# Substitutions in a minibinder against peptide deformylase

Bacterial peptide deformylase is the enzyme that removes the formyl group from the start of newly made proteins. The site addressed here combines nonpolar and aromatic side chains, acidic residues, and loops and strands whose backbone is open to hydrogen bonding.

Target sequence: MAILPIYEVPHPILKQVAAPVARVDERVVRLLEDMAETMYAAPGIGLAAPQVGVSERILVTAVPVREGVSREEEADEELGSRSYLTELVNPVITEADGLCVFDEGCLSVPDMVVEVERASRIVIEALDRHGQLFSFEAHGFYAVVFQHEMDHLDGRTLVDRLSPLKRRMYLKKLKKRRRNGPGSDERPAVAGS

Starting binder sequence: MTAEEKYRKKQEAALDEYIKQAKAYQRELQKLKKKGLQGSPEYKQAKAARRQLAIKYADYIKI

In silico complex, binder last:
Amino acid sequence: MAILPIYEVPHPILKQVAAPVARVDERVVRLLEDMAETMYAAPGIGLAAPQVGVSERILVTAVPVREGVSREEEADEELGSRSYLTELVNPVITEADGLCVFDEGCLSVPDMVVEVERASRIVIEALDRHGQLFSFEAHGFYAVVFQHEMDHLDGRTLVDRLSPLKRRMYLKKLKKRRRNGPGSDERPAVAGS
Amino acid sequence: MTAEEKYRKKQEAALDEYIKQAKAYQRELQKLKKKGLQGSPEYKQAKAARRQLAIKYADYIKI
Repeated sequence: MAILPIYEVPHPILKQVAAPVARVDERVVRLLEDMAETMYAAPGIGLAAPQVGVSERILVTAVPVREGVSREEEADEELGSRSYLTELVNPVITEADGLCVFDEGCLSVPDMVVEVERASRIVIEALDRHGQLFSFEAHGFYAVVFQHEMDHLDGRTLVDRLSPLKRRMYLKKLKKRRRNGPGSDERPAVAGS
Repeated sequence: MTAEEKYRKKQEAALDEYIKQAKAYQRELQKLKKKGLQGSPEYKQAKAARRQLAIKYADYIKI
């Protein structure tokens, strides 16, 4: 099975702090592959394991990353395939500076676009699918994508960035849309949010 | 071309266009902010336009 269900707020899995992966083994590699297919089918350019019901520090992205560098300027140049799958296990942001502001959407927060301020430059370290440590630098919108996915690993979503009034209104709308209680037989929405 | 390759090519083109236009709005907003005009109609209009751009490209930039 290659397409996983995507969980939506206010499902409690999205509020959990994800656990580190002890070892990159065949199970983790299979999860990375299923997450990538799920992200492409949604469609989306990032997906964190909590969004597919797995509370582990794993994420994938479909944004350009060159060896050791992910920058908007390089992505805008004549590079060939610029939508690269990046697989991160136990990611950590080791450097962050600058500021940028983008409007963000999320597969787990339907019908919502939120203005978010983030670092405009980051350096990330992670394990790859072989359990080998690697790092790269990301800038601008590509840095935003990784920071967004990192928020999911810490149990944070775009809902947390809304004003108290807007948060109450949004959650009320979601309650009207739901037919069943959280975590029972409800299927999360896939694509189209 | 496979379905995956077709998706990647379409996503790359859409992402490039989104970033190009979003950077233009960011430059305008930064210019207005440096002038102390964050409360101005021009600033509010540029923010609304950037939000509409994100909505337009939502299927290609959703995270």

The binder has 63 residues, with two helices and a short tail at the interface. Its first helix lies against target Phe102, Phe141 and Tyr142, its second faces target Asp103 and Glu115, and its tail reaches target Ile45, Leu107 and His148.

Each variant is built on the best design so far, called the template, and judged against it. All structures and effects come from comparing computer predictions of the complex, and none is measured.

## Tyrosine 60 to serine

What happens when binder tyrosine 60, in the second helix, becomes a small serine?

Result: The predicted effect is neutral, and the template stays. Both side chains only graze target Ile45, which suggests that the aromatic ring adds little to the interface.

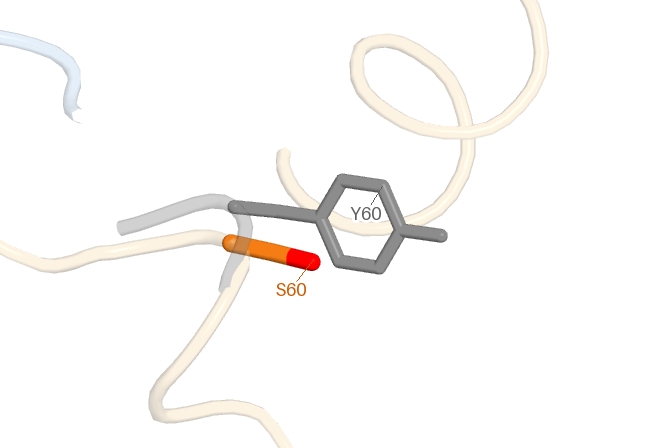
Tyrosine 60 to serine, with the old side chain gray and the new one orange; target residues, blue in the close-ups, are too distant to appear here. Here and below, any dashes link polar atoms that lie close in one sampled model; the discussion ignores those that don't recur across predictions.

## Isoleucine 55 to arginine

How does the binder fare with arginine replacing isoleucine 55 in its second helix?

Result: This variant ranks worse and is set aside. Binder Ile55 lightly brushes target Val113, whereas Arg55 finds no lasting partner. Binder Arg51 gains packing and a salt bridge with target Asp103, so the contacts alone do not explain the decline. A compact nonpolar residue may simply suit the space beside the valine better.

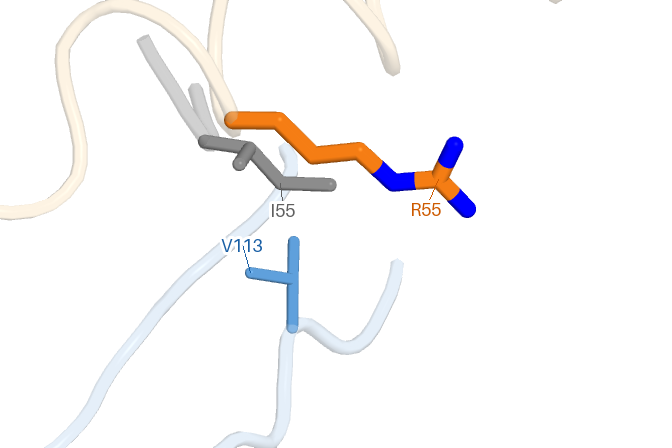
Isoleucine 55 to arginine, shown with target Val113.

## Isoleucine 63 to glutamate

What follows from changing the binder's last residue, isoleucine 63, to glutamate?

Result: The predicted effect is strongly negative, and the template is kept. Binder Ile63 nestles against target Ile45, Val145, His148 and Glu149, while its backbone hydrogen bonds to those of target Gly105 and Leu107. With glutamate, the binder cannot be placed reliably. A likely reason is the cost of putting a negative charge among nonpolar side chains and beside another glutamate.

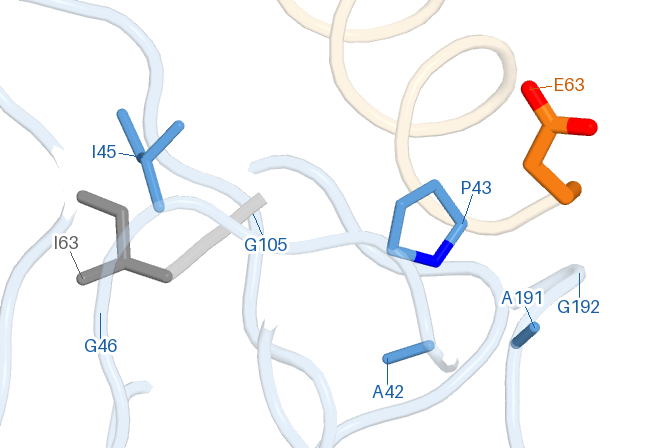
Isoleucine 63 to glutamate, overlaid on the template's pose, with target residues including Pro43, Ile45, Gly46 and Gly105.

## Arginine 51 to tryptophan

What does tryptophan do in place of arginine 51 in the binder's second helix?

Result: It underperforms in silico and is not kept. Binder Arg51 hydrogen bonds to the backbone of target Val113 and, through its own backbone, to target Asp103. Trp51 rests against both residues without those bonds, and binder Ile55 settles against target Val113. The added packing apparently fails to replace the polar interactions.

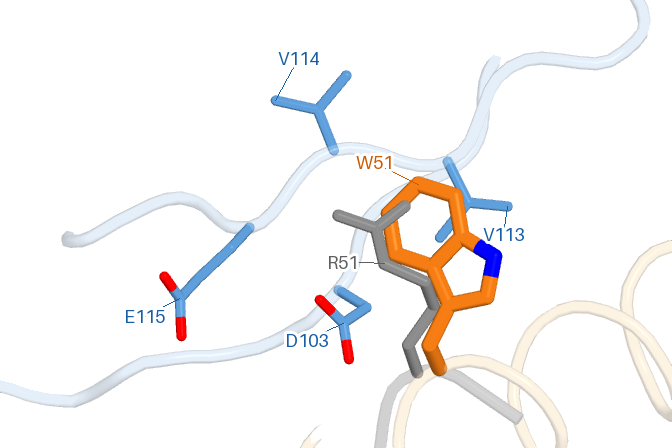
Arginine 51 to tryptophan, with target Asp103, Val113, Val114 and Glu115.

## Lysine 62 to proline

How does the complex respond when lysine 62 in the binder's tail becomes proline?

Result: The substitution is predicted to destabilize the complex greatly, so it is dropped. Pro62 retains lysine's backbone hydrogen bond with target Ile45 and its contact with Leu107, and also meets target Gly44 and Cys106. Next door, however, binder Ile63 loses its backbone bond with target Leu107 and trades contact with target Glu149 for Glu104. Proline restricts backbone geometry and plausibly bends the tail out of alignment.

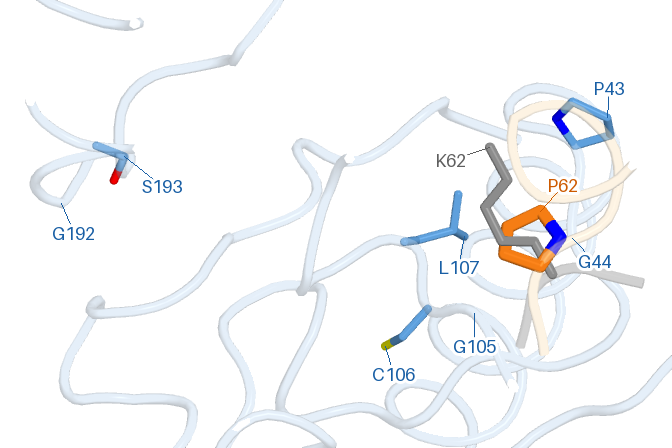
Lysine 62 to proline, with target residues including Gly44, Gly105, Cys106 and Leu107.

## Glutamate 12 to lysine and isoleucine 19 to lysine

What if glutamate 12 and isoleucine 19, both in the binder's first helix, become lysines?

Result: The pair ranks worse, and neither is carried forward. At position 12, a faint contact with target Arg82 gives way to packing against target Tyr84. Binder Lys19 lies against target Phe141 and Tyr142, as isoleucine does, and adds a hydrogen bond to Tyr142. A charge on this aromatic patch may be costly, but the two substitutions cannot be judged separately.

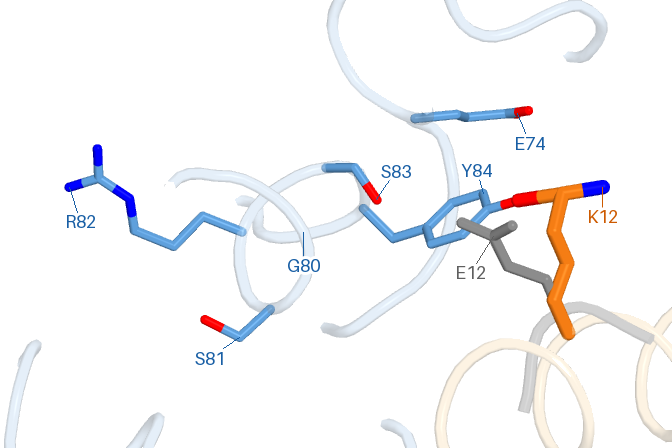
Glutamate 12 to lysine, with target residues including Arg82, Ser83 and Tyr84.

## Lysine 23 to arginine

What comes of exchanging lysine 23 for arginine in the binder's first helix?

Result: The variant ranks about level with the template, which stays. Binder Lys23 has no consistent partner, and Arg23 only skims target Tyr142. This position seems to lie at the margin of the interface.

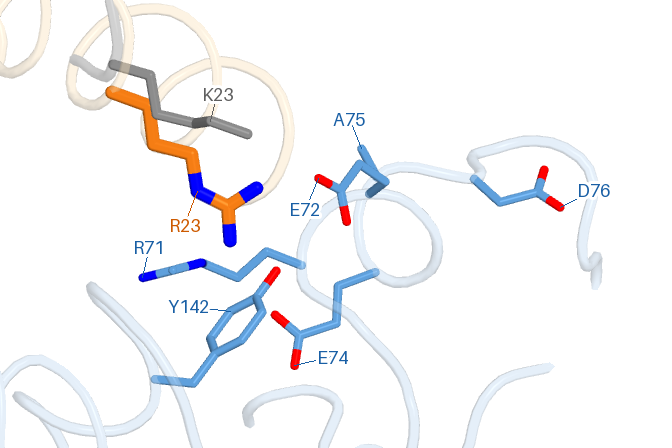
Lysine 23 to arginine, with target residues including Glu72, Glu74, Asp76 and Tyr142.

## Glutamine 26 to asparagine

What is the effect of shortening glutamine 26 to asparagine in the binder's first helix?

Result: The predicted effect is positive, and this variant becomes the template. Binder Gln26 makes only glancing contact with target Val101, whereas Asn26 hydrogen bonds to that residue's backbone. Both side chains end in an amide, so the shorter one probably holds this group in a better position against the target strand.

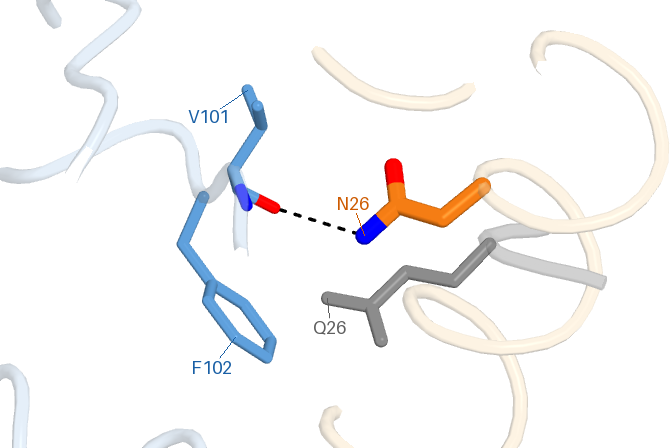
Glutamine 26 to asparagine, with target Val101 and Phe102.

## Arginine 50 to isoleucine

How does isoleucine compare with arginine at position 50 of the binder's second helix?

Result: Isoleucine ranks worse, so arginine stays. Binder Arg50 leans on target Val101 and forms salt bridges with target Asp103 and Glu115. Ile50 contacts target Phe102 instead, and binder Arg51 loses its hydrogen bond to target Val113. The first helix gains some packing, but apparently too little to offset the lost polar interactions.

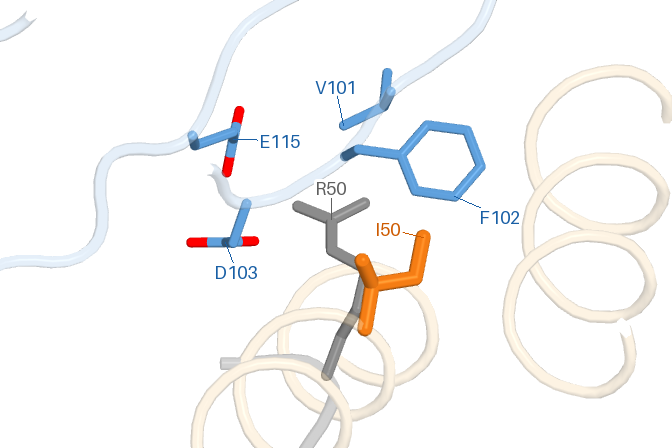
Arginine 50 to isoleucine, with target Val101, Phe102, Asp103 and Glu115.

## Lysine 47 to arginine

What happens when lysine 47 in the binder's second helix becomes arginine?

Result: The ranking is essentially unchanged, and the template keeps lysine. Either side chain forms a salt bridge with target Glu115, suggesting that both positive groups serve equally well.

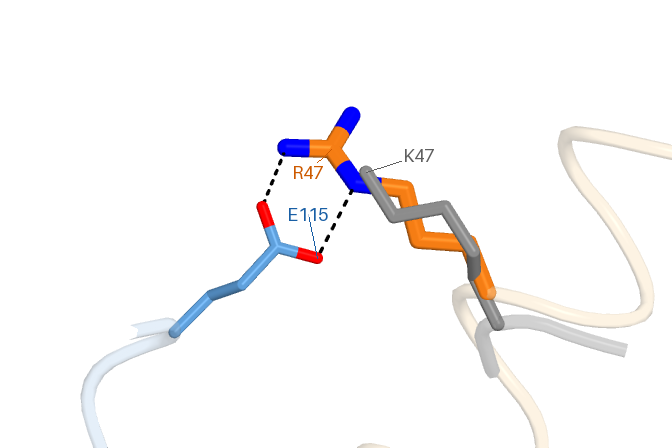
Lysine 47 to arginine, shown with target Glu115.

## Tyrosine 18 to isoleucine and arginine 50 to asparagine

What follows when both binder helices change, with tyrosine 18 to isoleucine and arginine 50 to asparagine?

Result: This variant underperforms by a wide margin in silico and is discarded. In the template, binder Tyr18 lies against target Phe102 and Phe141 and hydrogen bonds to the backbone of Asp103, whereas Ile18 makes no persistent contact. Binder Asn50 hydrogen bonds to target Asp103 but lacks arginine's salt bridges, and the binder shifts on the target. Losing aromatic packing and charge pairing together probably loosens both helices, though each substitution's share is unknown.

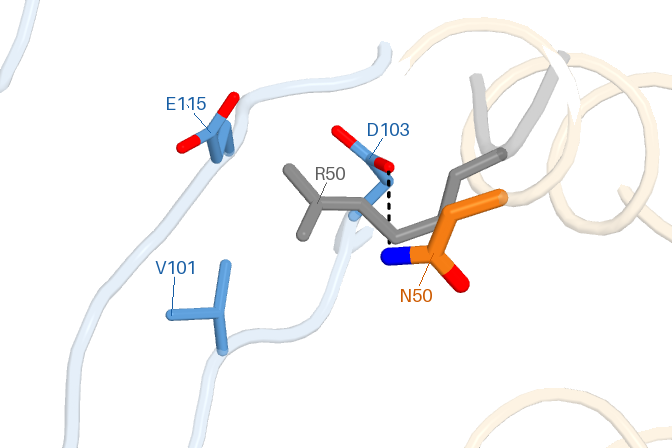
Arginine 50 to asparagine, with target Val101, Asp103 and Glu115.

## Tyrosine 7 to leucine and isoleucine 63 to leucine

How does the binder fare with leucine replacing both tyrosine 7, in the first helix, and isoleucine 63, in the tail?

Result: The pair is predicted to stabilize the complex, and both substitutions enter the template. Binder Leu7 gives up tyrosine's packing with target Pro43 and only brushes Tyr40. Binder Leu63 no longer contacts target Glu149, but keeps the packing with Ile45, Val145 and His148 and the backbone bonds with Gly105 and Leu107. Elsewhere, binder Ile19 and Arg51 gain packing, while contact with target Pro64 is lost. Leucine's shape may suit the tail's pocket better, but neither substitution can be credited alone.

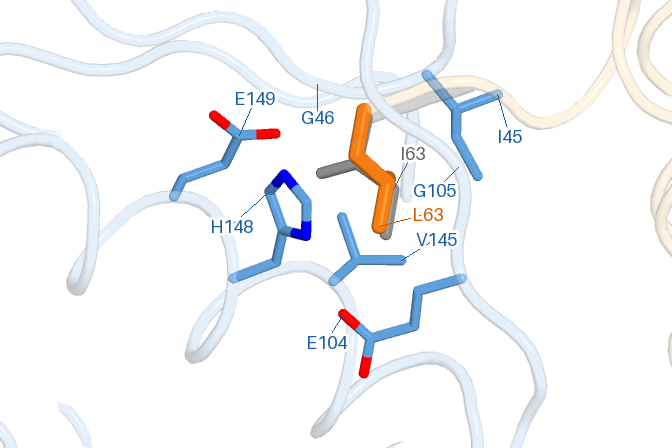
Isoleucine 63 to leucine, with target residues including Ile45, Gly105, Val145, His148 and Glu149.

## Glutamine 11 to isoleucine

What does a nonpolar isoleucine do in place of glutamine 11 in the binder's first helix?

Result: It performs much like the template in silico and is not adopted. Ile11 sits against target Tyr40 and Pro43, which Gln11 hardly reaches, and binder Ile61 gains contact with target Ile45. The extra contact brings no evident benefit.

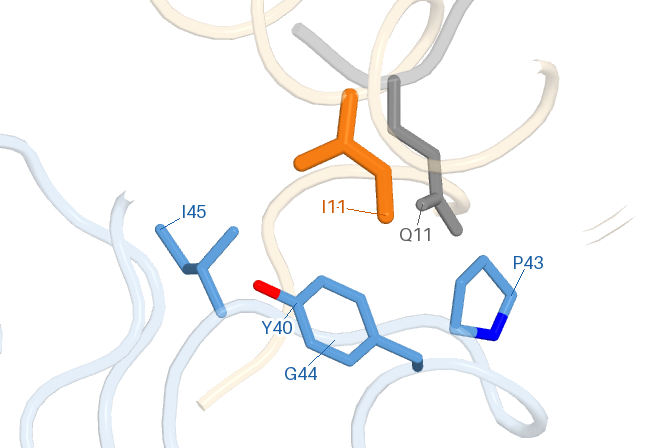
Glutamine 11 to isoleucine, with target Tyr40, Pro43, Gly44 and Ile45.

## Glutamine 11 to arginine

What if the same binder glutamine becomes a positively charged arginine?

Result: The predicted effect is again neutral, leaving the template as it is. Like glutamine, Arg11 only grazes target Tyr40 and Pro43, although binder Lys23 gains a salt bridge with target Glu67. Position 11 appears to tolerate quite different chemistries.

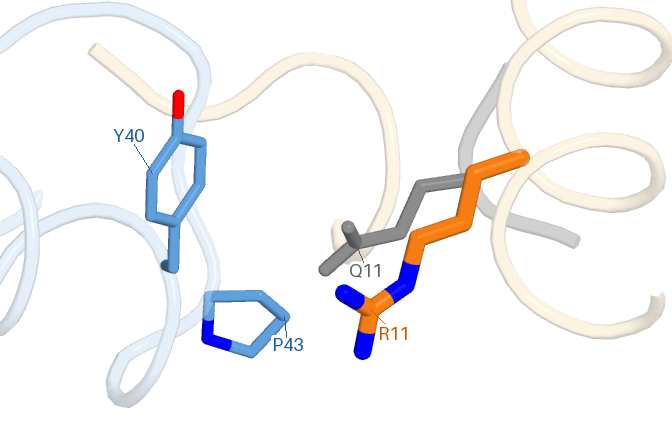
Glutamine 11 to arginine, with target Tyr40 and Pro43.

## Lysine 9 to asparagine and isoleucine 55 to phenylalanine

What comes of changing lysine 9 to asparagine in the binder's first helix and isoleucine 55 to phenylalanine in its second?

Result: The combination ranks worse and is not kept. Neither residue at position 9 engages the target consistently. Binder Phe55 rests on target Val113, as Ile55 does in this template, but neighboring binder Ala54 loses contact with target Asp103. The larger ring may nudge the helix away, although an effect of position 9 cannot be excluded.

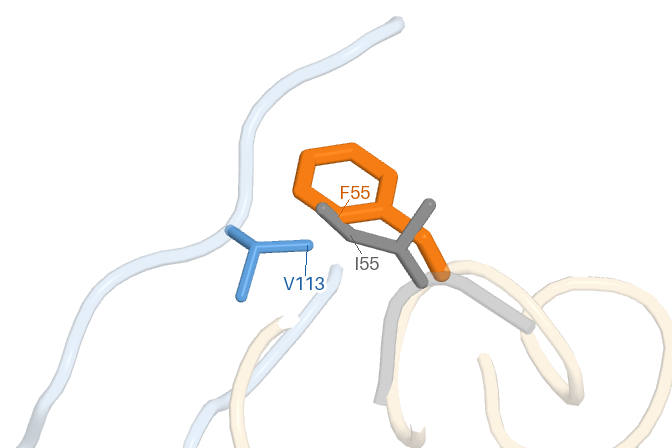
Isoleucine 55 to phenylalanine, shown with target Val113.

## Tyrosine 18 to phenylalanine, lysine 47 to arginine and lysine 62 to glutamine

How does the complex respond when binder tyrosine 18 becomes phenylalanine, lysine 47 becomes arginine and lysine 62 becomes glutamine?

Result: The variant outperforms the template in silico and replaces it. Binder Phe18 contacts target Phe102 as well as Phe141, the partner of Tyr18 in the outgoing template. Binder Arg47 preserves the salt bridge with target Glu115. In the tail, Gln62 keeps the backbone bond with target Ile45 and the packing with Leu107, and adds contact with Gly105. Binder Leu15, Arg50 and Ile61 also gain packing. Since lysine 47 to arginine is neutral alone in an earlier template, the benefit may come from position 18, position 62 or the combination.

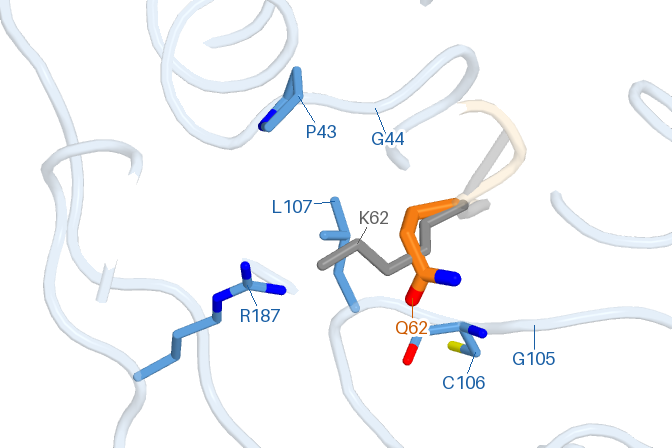
Lysine 62 to glutamine, with target residues including Gly44, Gly105, Cys106 and Leu107.

## The final design and what the target wants

This last template is the best design overall and ranks far better than the starting binder. It carries tyrosine 7 to leucine, tyrosine 18 to phenylalanine, glutamine 26 to asparagine, lysine 47 to arginine, lysine 62 to glutamine and isoleucine 63 to leucine.

Final binder sequence: MTAEEKLRKKQEAALDEFIKQAKAYNRELQKLKKKGLQGSPEYKQARAARRQLAIKYADYIQL

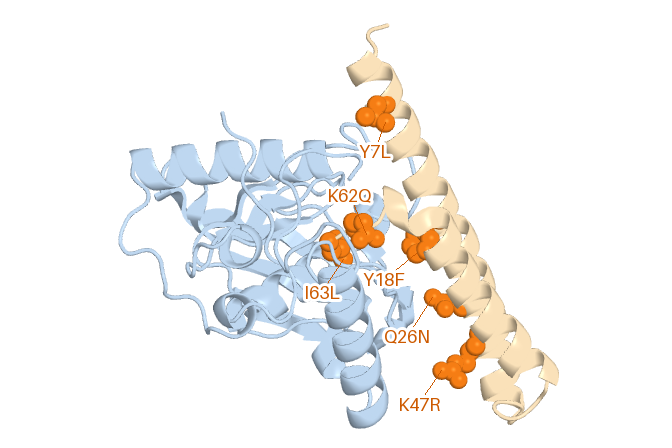
The whole final complex, with the target pale blue, the binder pale orange and the side chains that differ from the start as orange spheres.

In the binder's tail, the predictions favor a backbone that hydrogen bonds with target Ile45, Gly105 and Leu107, ending in a branched nonpolar residue such as Leu63 against target Ile45, Val145 and His148.

Along the first helix, they favor nonpolar side chains at positions 15, 19 and 22 and an aromatic ring at 18, covering target Phe102, Phe141 and Tyr142. A short amide at binder position 26 suits the backbone of target Val101.

Along the second helix, they favor positive charges at 47 and 50, facing the acidic patch of target Asp103 and Glu115. Binder Arg51 bonds to the backbone of target Val113, with a compact Ile55 alongside.

The predictions argue against glutamate at binder position 63, proline at 62, an uncharged residue at 50, tryptophan at 51 and arginine at 55. Isoleucine at 18, lysine at 19 and phenylalanine at 55 are also suspect, though each appears only alongside another substitution.